# Substitutions in a minibinder for SsrA-binding protein

The target is SsrA-binding protein from Acholeplasma laidlawii.

Target sequence: MKIITQNKKAHFEYFIEQKFVAGIKLQGSEVKSIRAGKCSINEAYITFRNGEVFILNMHIAKFDASSIFNHEETRTRKLLLNRSEIDKLMGAQTRDGMTIIPLTVELHEGLIKVVIALAKGKKLFDKRETIKERDIKREQQQSLKGKMR

Starting minibinder: EEEEEKELYKAWSEHQAASQAVREKAARDPGMSEAQVEKELAKVLARYKPVFEKHGVYLTKTDEEFAEILAQQ

Folding the sequences together gives this model.
């Protein structure tokens, strides 16, 4: 197991309640960039669409050696989790008011995996969570209008 | 597409369960080395590799495998 990148501010801002290990759908050029350490989740966040889990704003640098097969750096990417895990995450967010944050990108068991977590903010900065939720909702609405149908 | 998505989620779930079973066996068996665990996990992954690759869940490459891919480009 090798950690490729971490969300550096997660433990400063949140109490981590529970961790989940997710798979991630990638393109071949993205795998190459991740192995080189050229990715970031510091600005990434997790959203749900139709019972599926996605990571947004995960930055994976382009691989310039073959530009014709490169990827968009911050495209929306689907995470793979068991149905019971998805239901638990959705329930905790909806009923318990918990936040879901990405923690690490890892090379583990022959796969690139993303560790995400149920978390609670350490301070009462409700305005900050409200702004984040609004930004996520706005981006989801734009994606639905432009792409998802 | 929804049928293909169900195939992927099933393969992911089965892969995760089988991988966990290998790790649990290793925890109970002090005779299993880290190298033996990695070999067993590689066998588990190989069972699901065609489904993962079909759906764009790309496998981690060893440094040697990655160097070969780069050399072909």
């Amino acid at each position: 197991m090798k950690i490729i990148t971490q969300n550096k501010k997660a433990h400063f801002e949140y109490f981590i309640e529970q961790k989940f290990v997710a798979g991630i759908k990638l393109q071949g050029s993205e795998v190459k960039s991740i192995r080189a350490g050229k990715c970031s989740i510091n600005e990434a966040y997790i959203t749900f669409r139709n019972g599926e889990v996605f990571i947004l704003n995960m930055h994976i640098a382009k691989f310039d050696a073959s530009s014709i097969f490169n990827h968009e750096e911050t495209r929306t990417r689907k995470l793979l989790l068991n149905r019971s895990e998805i239901d638990k995450l959705m329930g905790a967010q909806t009923r318990d008011g918990m936040t879901i944050i990405p923690l690490t990108v890892e090379l583990h068991e022959g796969l690139i995996k993303v560790v995400i977590a149920l978390a609670k903010g350490k301070k009462l900065f409700d305005k900050r969570e409200t702004i984040k939720e609004r930004d996520i909702k706005r981006e989801q609405q734009q994606s639905l209008k432009g792409k998802m149908r | 597409e929804e049928e293909e998505e169900k195939e992927l989620y099933k393969a992911w779930s089965e892969h995760q369960a089988a991988s966990q079973a290998v790790r649990e066996k290793a925890a109970r068996d002090p005779g299993m080395s880290e190298a033996q665990v990695e070999k067993e996990l590689a066998k588990v992954l190989a069972r699901y590799k065609p489904v993962f690759e079909k759906h764009g869940v790309y496998l981690t490459k060893t440094d040697e495998e990655f160097a070969e891919i780069l050399a072909q480009q």

Every structure and binding outcome here is computed, and none has been measured.

## The binder's second helix and the loop after it

Problem: Binder Thr60 lies in the loop after the second helix, with no contacts to assign because the starting design cannot be placed reliably on the target. What does T60I do?

Solution: The mutant scores about level with the start, which remains the running best. Its placement is equally uncertain, so a more hydrophobic side chain here is not enough by itself.

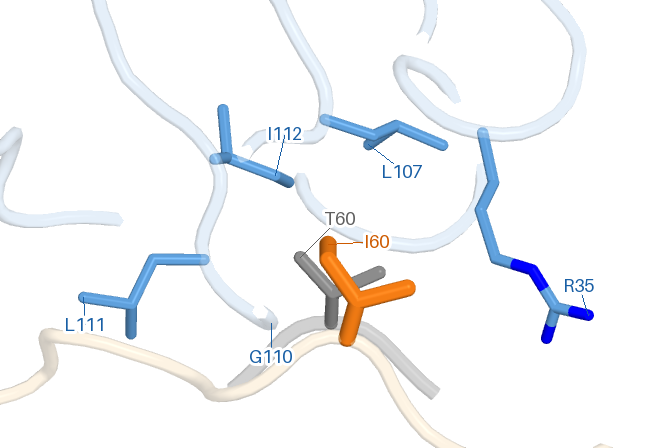
T60I near target Arg35, Leu107, Gly110 and Ile112, with the old side chain in gray, the new one in orange and target residues in blue. Here and below, any dashes link polar atoms that lie close in one sampled model; the text follows the consensus of the predictions, so the two can differ.

Problem: Binder Leu41, in the second helix, likewise has no dependable contacts. How does L41R fare?

Solution: It is a poorer predicted binder and is dropped. The mutant also lacks a reliable position, so contacts cannot explain the decline.

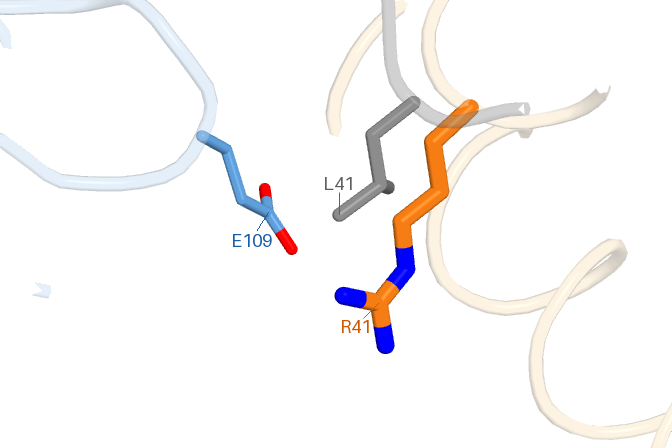
L41R beside target Glu109.

Problem: H55N+Y58A+L59V+T60I changes the end of the binder's second helix and the following loop, where none of the old residues has a settled partner. What happens?

Solution: The modelled interface improves greatly, and this mutant becomes the running best, now with a well-defined position. Binder Ala58 rests on target Val31. Ile60 packs against target Arg35, Leu107, Gly110 and Ile112, and its backbone hydrogen-bonds to that of Gly110. Binder Asn55 grazes target Lys25, while Val59 brushes Gly110 and Leu111.

Replacing a bulky tyrosine with alanine may let the loop lie close enough for backbone pairing. No single substitution can take the credit, however, and T60I alone made little difference.

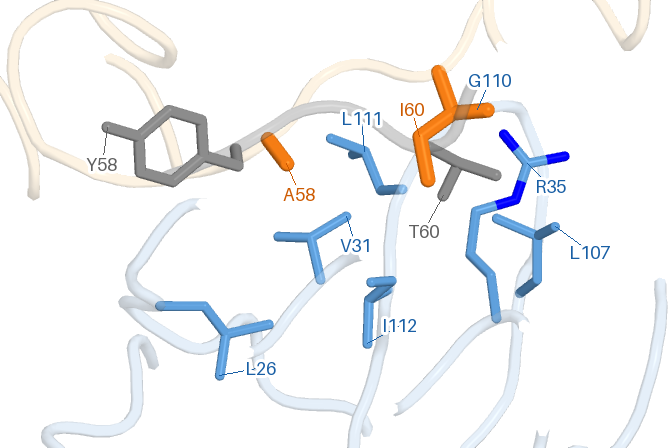
T60I and Y58A among target Leu26, Val31, Arg35, Leu107, Gly110 and Ile112.

Problem: Binder Phe52, in the second helix, packs against target Leu111, and the terminal Gln73 lightly touches target Lys32 and Phe63. What is the effect of F52M+Q73Y?

Solution: The mutant is predicted to bind much worse and is set aside. It no longer settles reliably on the target. Flexible methionine may cover Leu111 less well than a flat aromatic ring, but the new terminal tyrosine could also be responsible.

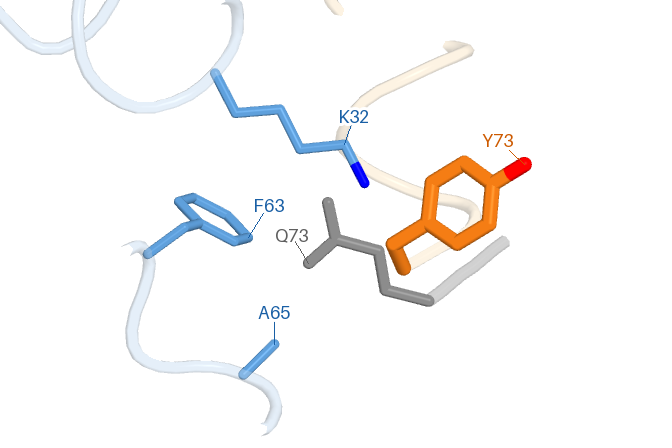
Q73Y, overlaid on the earlier design's pose, near target Lys32, Phe63 and Ala65.

## The rim of the interface and the binder's ends

Problem: Binder Phe66, in the third helix, lies against target Arg35. How does F66L compare with the running best?

Solution: This mutant scores below it, so Phe66 stays. Leu66 still packs against Arg35, leaving no lost partner to blame. An aromatic ring may suit arginine's flat, charged group better, or may simply support the binder's own fold.

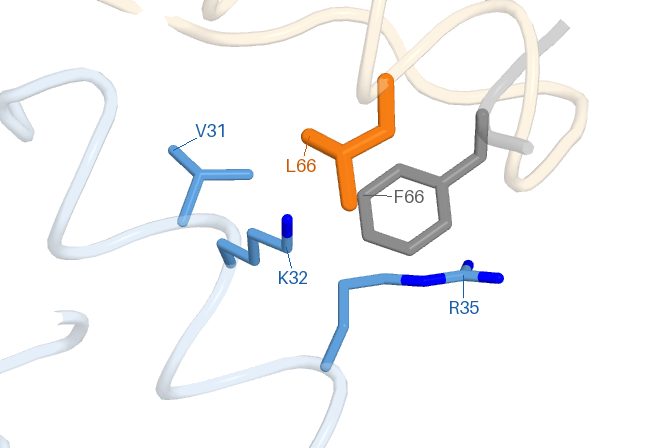
F66L near target Val31, Lys32 and Arg35.

Problem: Binder Glu2, at the start of the first helix, has no lasting contact with the target. What follows from E2D?

Solution: The substitution is expected to enhance affinity and is carried forward. Asp2 makes no lasting contact either, and binder Phe66 loses its packing on target Arg35, so that contact appears dispensable. The contacts do not explain the gain, although aspartate often helps stabilize the beginning of a helix.

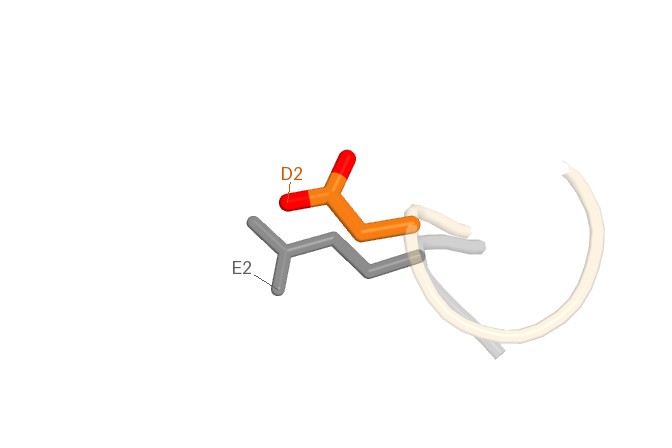
E2D, with no target residue close enough to draw.

Problem: Binder Lys61, in the loop, only skims target Gly110. What does K61Y do?

Solution: The mutant is a better predicted binder and takes over as the running best. Tyr61 packs against target Glu109 and Gly110 and forms a hydrogen bond to the Gly110 backbone. Glycine leaves the main chain exposed, and a broad ring can probably cover it better than a mobile lysine. The gain comes even though binder Trp12 loses its packing on target Lys113, and Ile60 its packing on Arg35.

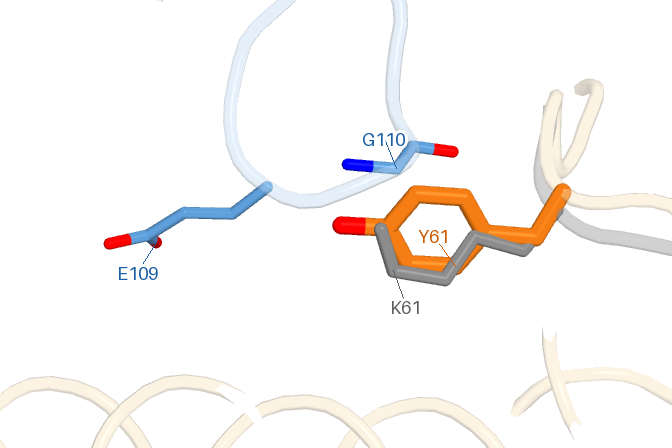
K61Y beside target Glu109 and Gly110.

Problem: Neither Glu1 at the binder's amino terminus nor Glu68 in its third helix touches the target consistently. How does E1S+E68R fare?

Solution: Predicted binding improves, and both substitutions join the running best. Ser1 and Arg68 also lack steady target contacts, so the interface offers no direct explanation. The pair makes the binder less negative, which might help its own helices, but the two effects cannot be separated.

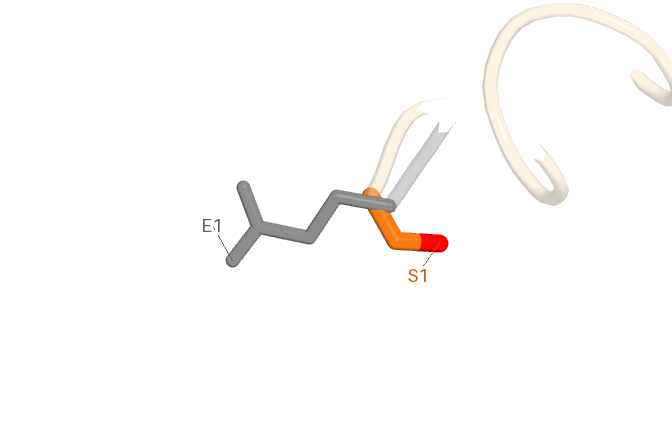
E1S, with no target residue near enough to show.

## The helical face over the target's strands

Problem: In the binder's first helix, Tyr9 packs against target Leu80, while Arg23 forms a salt bridge with target Glu109 and sits near the like-charged Lys113. What comes of Y9L+R23T?

Solution: The modelled interface deteriorates, and the mutant is discarded. Leu9 only brushes target Leu80 and Leu81, and Thr23 has no steady partner. Losing the salt bridge and loosening the packing plausibly outweigh any relief from repulsion by Lys113, though their shares are unknown.

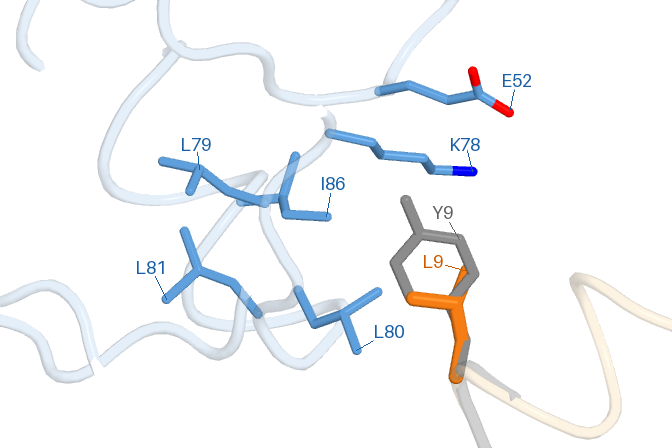
Y9L near target Glu52, Lys78, Leu80, Leu81 and Ile86.

Problem: Binder Lys6 and Val37, in the first and second helices, have no steady target contacts, and first-helix Gln16 grazes target Val21. Ile60 packs against target Leu107, Gly110 and Ile112 and pairs with the Gly110 backbone. What does K6R+Q16E+V37T+I60T do?

Solution: Predicted binding is essentially unchanged, and the running best stands. Arg6 and Thr37 make no steady contact, while Glu16 brushes target Lys113. Thr60 loses Leu107 but keeps the backbone pairing and the packing on Gly110 and Ile112. It also gains hydrogen bonds involving Arg35 and the Gly110 backbone. Threonine branches like isoleucine, and its polar contacts may make up for the smaller hydrophobic surface.

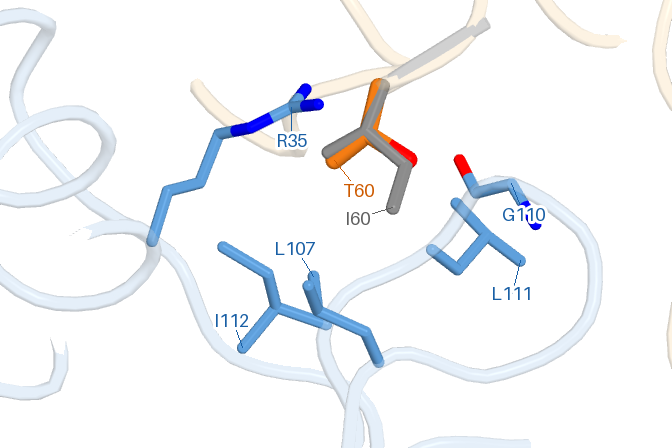
I60T among target Arg35, Leu107, Gly110 and Ile112.

Problem: Binder Leu8, in the first helix, packs against target Lys25 and Leu80. Binder Leu41, Phe52 and Ala58 rest on target Glu109, Leu111 and Val31, respectively. What is the result of L8Y+L41Y+F52W+A58G?

Solution: This combination is expected to reduce affinity sharply and is not kept. Several new hydrogen bonds appear: Tyr8 to target Lys78, Tyr41 to Glu109, Tyr9 to Glu52, and the Gly58 backbone to those of Ile24 and Ile112. Both new tyrosines keep the old packing partners, and binder His15 and Val57 gain contact with target Leu111 and Leu80, respectively.

However, Trp52 now only grazes Leu111, and Gly58 loses Val31. Binder Leu45 comes off Leu111, Ile60 comes off Ile112, and the salt bridge from binder Glu5 to target Lys25 disappears. The larger rings and more flexible loop probably shift the fit, with added hydrogen bonds failing to repay the lost hydrophobic packing.

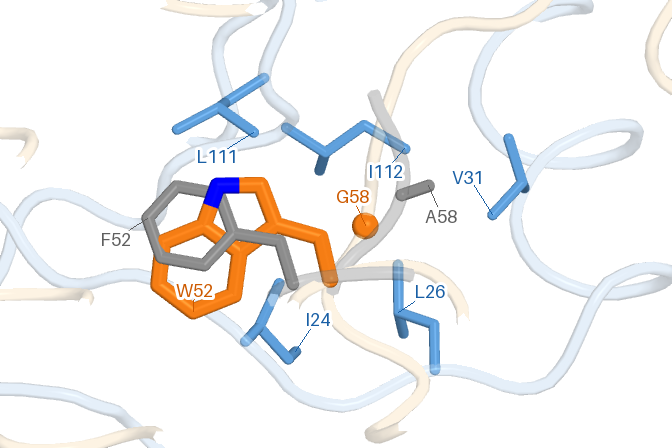
A58G and F52W near target Ile24, Leu26, Val31, Leu111 and Ile112.

## Around the target's Glu109 turn and neighbouring strands

Problem: Binder Arg23 pairs with target Glu109, Phe52 covers Leu111, Ala58 meets Val31, and Tyr61 lies over Glu109 and Gly110. How does R23D+F52Y+A58S+Y61F fare?

Solution: It scores far below the running best, which is retained. No dependable placement survives, so any explanation is tentative. Asp23 would put a negative charge near Glu109, while Tyr52 and Ser58 would bring hydroxyl groups to hydrophobic contacts. Phe61 also lacks tyrosine's hydroxyl.

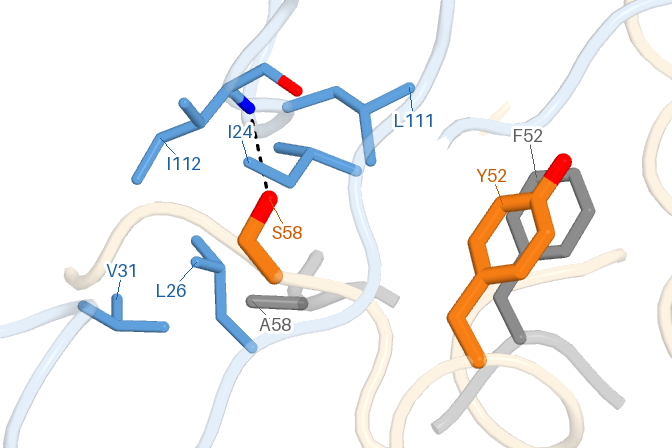
A58S and F52Y near target Ile24, Leu26, Val31, Leu111 and Ile112.

Problem: Binder Gln16 skims target Val21, Arg23 pairs with Glu109, and second-helix Leu45 packs on Gly110 and Leu111. Ile60 sits against target Leu107, Gly110 and Ile112. What happens with Q16W+R23K+L45T+I60V?

Solution: The mutant is a far poorer predicted binder, with no reliable position, and is dropped. Shortening Leu45 may uncover Leu111, tryptophan may crowd the interface, and lysine keeps arginine's charge but not its geometry. Since the Thr60 mutant held level, a smaller residue at position 60 seems a less likely cause.

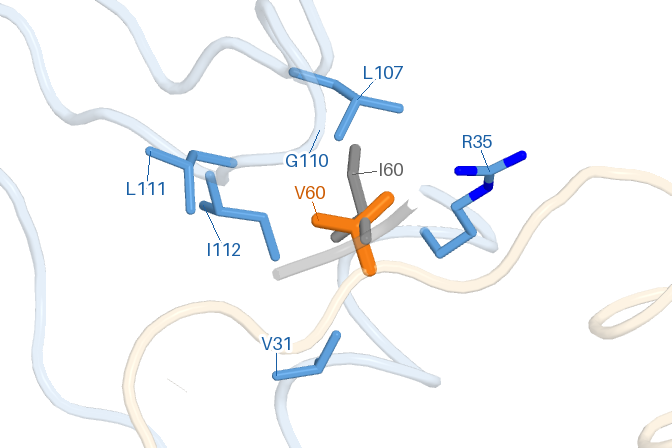
I60V among target Val31, Arg35, Leu107, Gly110 and Ile112.

Problem: Binder Tyr9 packs against Leu80 on a target strand. What does Y9H do?

Solution: The modelled interface neither improves nor deteriorates appreciably, and Tyr9 stays. His9 lightly touches target Lys78, Leu80, Leu81 and Ile86. A smaller, polar ring seems adequate here. Because looser contact with Leu80 is tolerated, the earlier decline with Y9L+R23T may owe more to losing Arg23, though leucine was never tried alone.

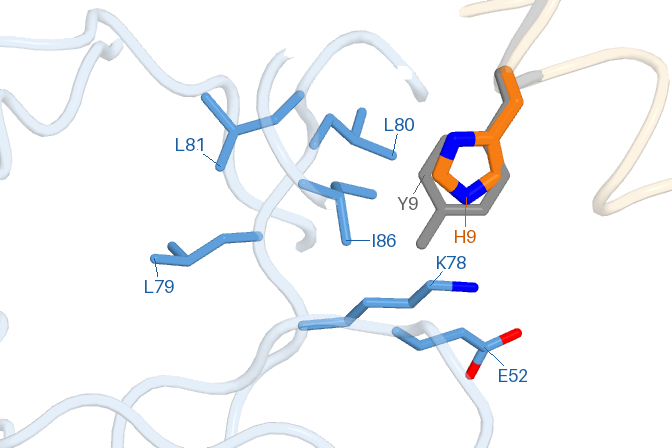
Y9H near target Lys78, Leu80, Leu81 and Ile86.

## The binder's loop beside target Leu26 and Gly110

Problem: Binder Gly56 begins the loop, and its backbone hydrogen-bonds to that of target Leu26. What is the effect of G56V?

Solution: Predicted binding is far worse, so glycine is kept. The mutant cannot be placed with confidence. Glycine can adopt backbone angles that branched valine resists, so the substitution probably distorts the turn or crowds the close approach to Leu26.

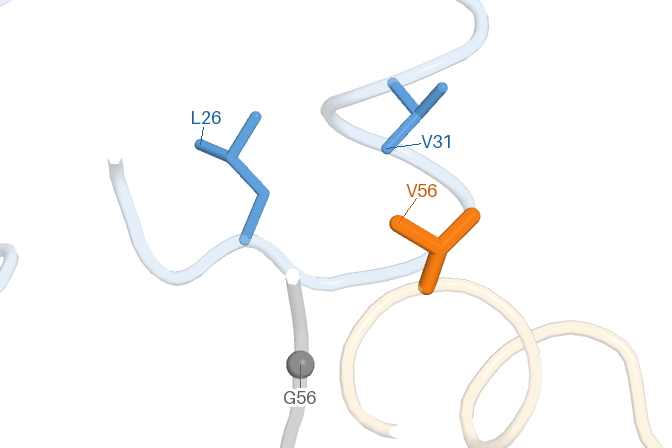
G56V, overlaid on the earlier design's pose, near target Leu26 and Val31.

Problem: Binder Asn55, at the end of the second helix, grazes target Lys25, and Tyr61 covers target Glu109 and Gly110. How does N55I+Y61F compare with the running best?

Solution: The pair is expected to reduce affinity greatly and is not adopted. The binder again loses its defined position. Isoleucine may fit the end of the helix poorly, or the tyrosine hydroxyl may matter. Both mutants containing Y61F fare badly, but neither isolates it.

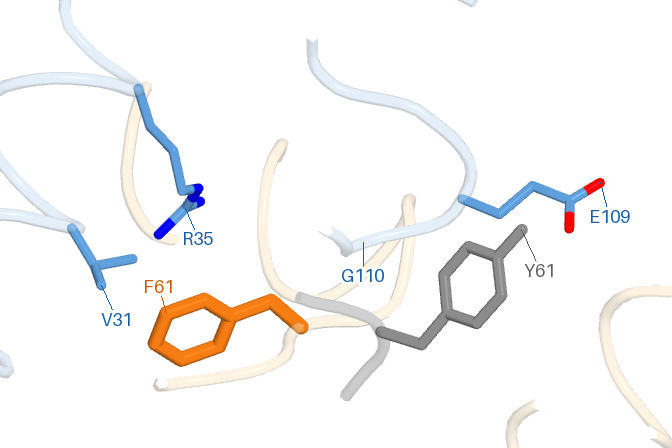
Y61F near target Val31, Arg35, Glu109 and Gly110.

## What the target wants from a binder

The best design overall carries E1S+E2D+H55N+Y58A+L59V+T60I+K61Y+E68R. It is predicted to bind far better than the start, with a confidently modelled interface.

Final minibinder: SDEEEKELYKAWSEHQAASQAVREKAARDPGMSEAQVEKELAKVLARYKPVFEKNGVAVIYTDEEFARILAQQ

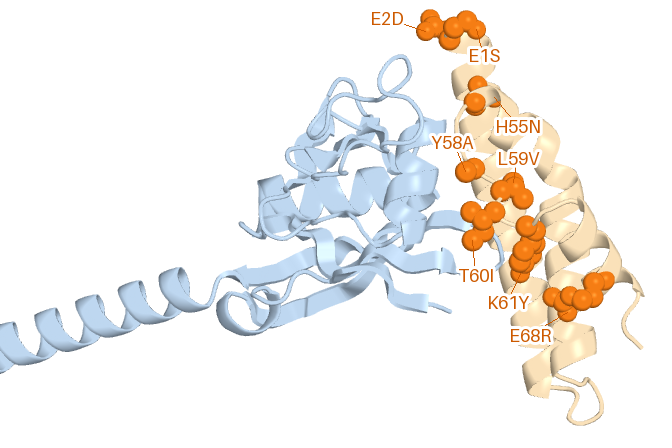
The whole final complex, with the target in pale blue, the binder in pale orange and side chains that differ from the start as orange spheres.

The predictions favor a binder loop that lies close to the target's backbone. That means glycine at position 56 by target Leu26, a small nonpolar alanine at 58 on Val31, isoleucine or possibly threonine at 60 pairing with Gly110, and tyrosine at 61 over Glu109 and Gly110.

The favored helical face is largely hydrophobic. Binder Trp12, Leu45 and Phe52 surround target Leu111, and Leu41 rests on Glu109. Binder Leu8, Tyr9 and Trp12 cover target Leu80, with histidine tolerated at position 9. At the edges, binder Glu5 forms salt bridges with target Lys25 and Lys78, and Arg23 with Glu109. Trp12 and Glu5 were never varied, so their importance is inferred from contacts alone.

The predictions argue against valine at position 56, leucine at 66, and trading hydrophobic packing for extra hydrogen bonds. Replacing Arg23, Leu45, Phe52, Ala58 or Tyr61 also looks risky, although that evidence comes from combined substitutions.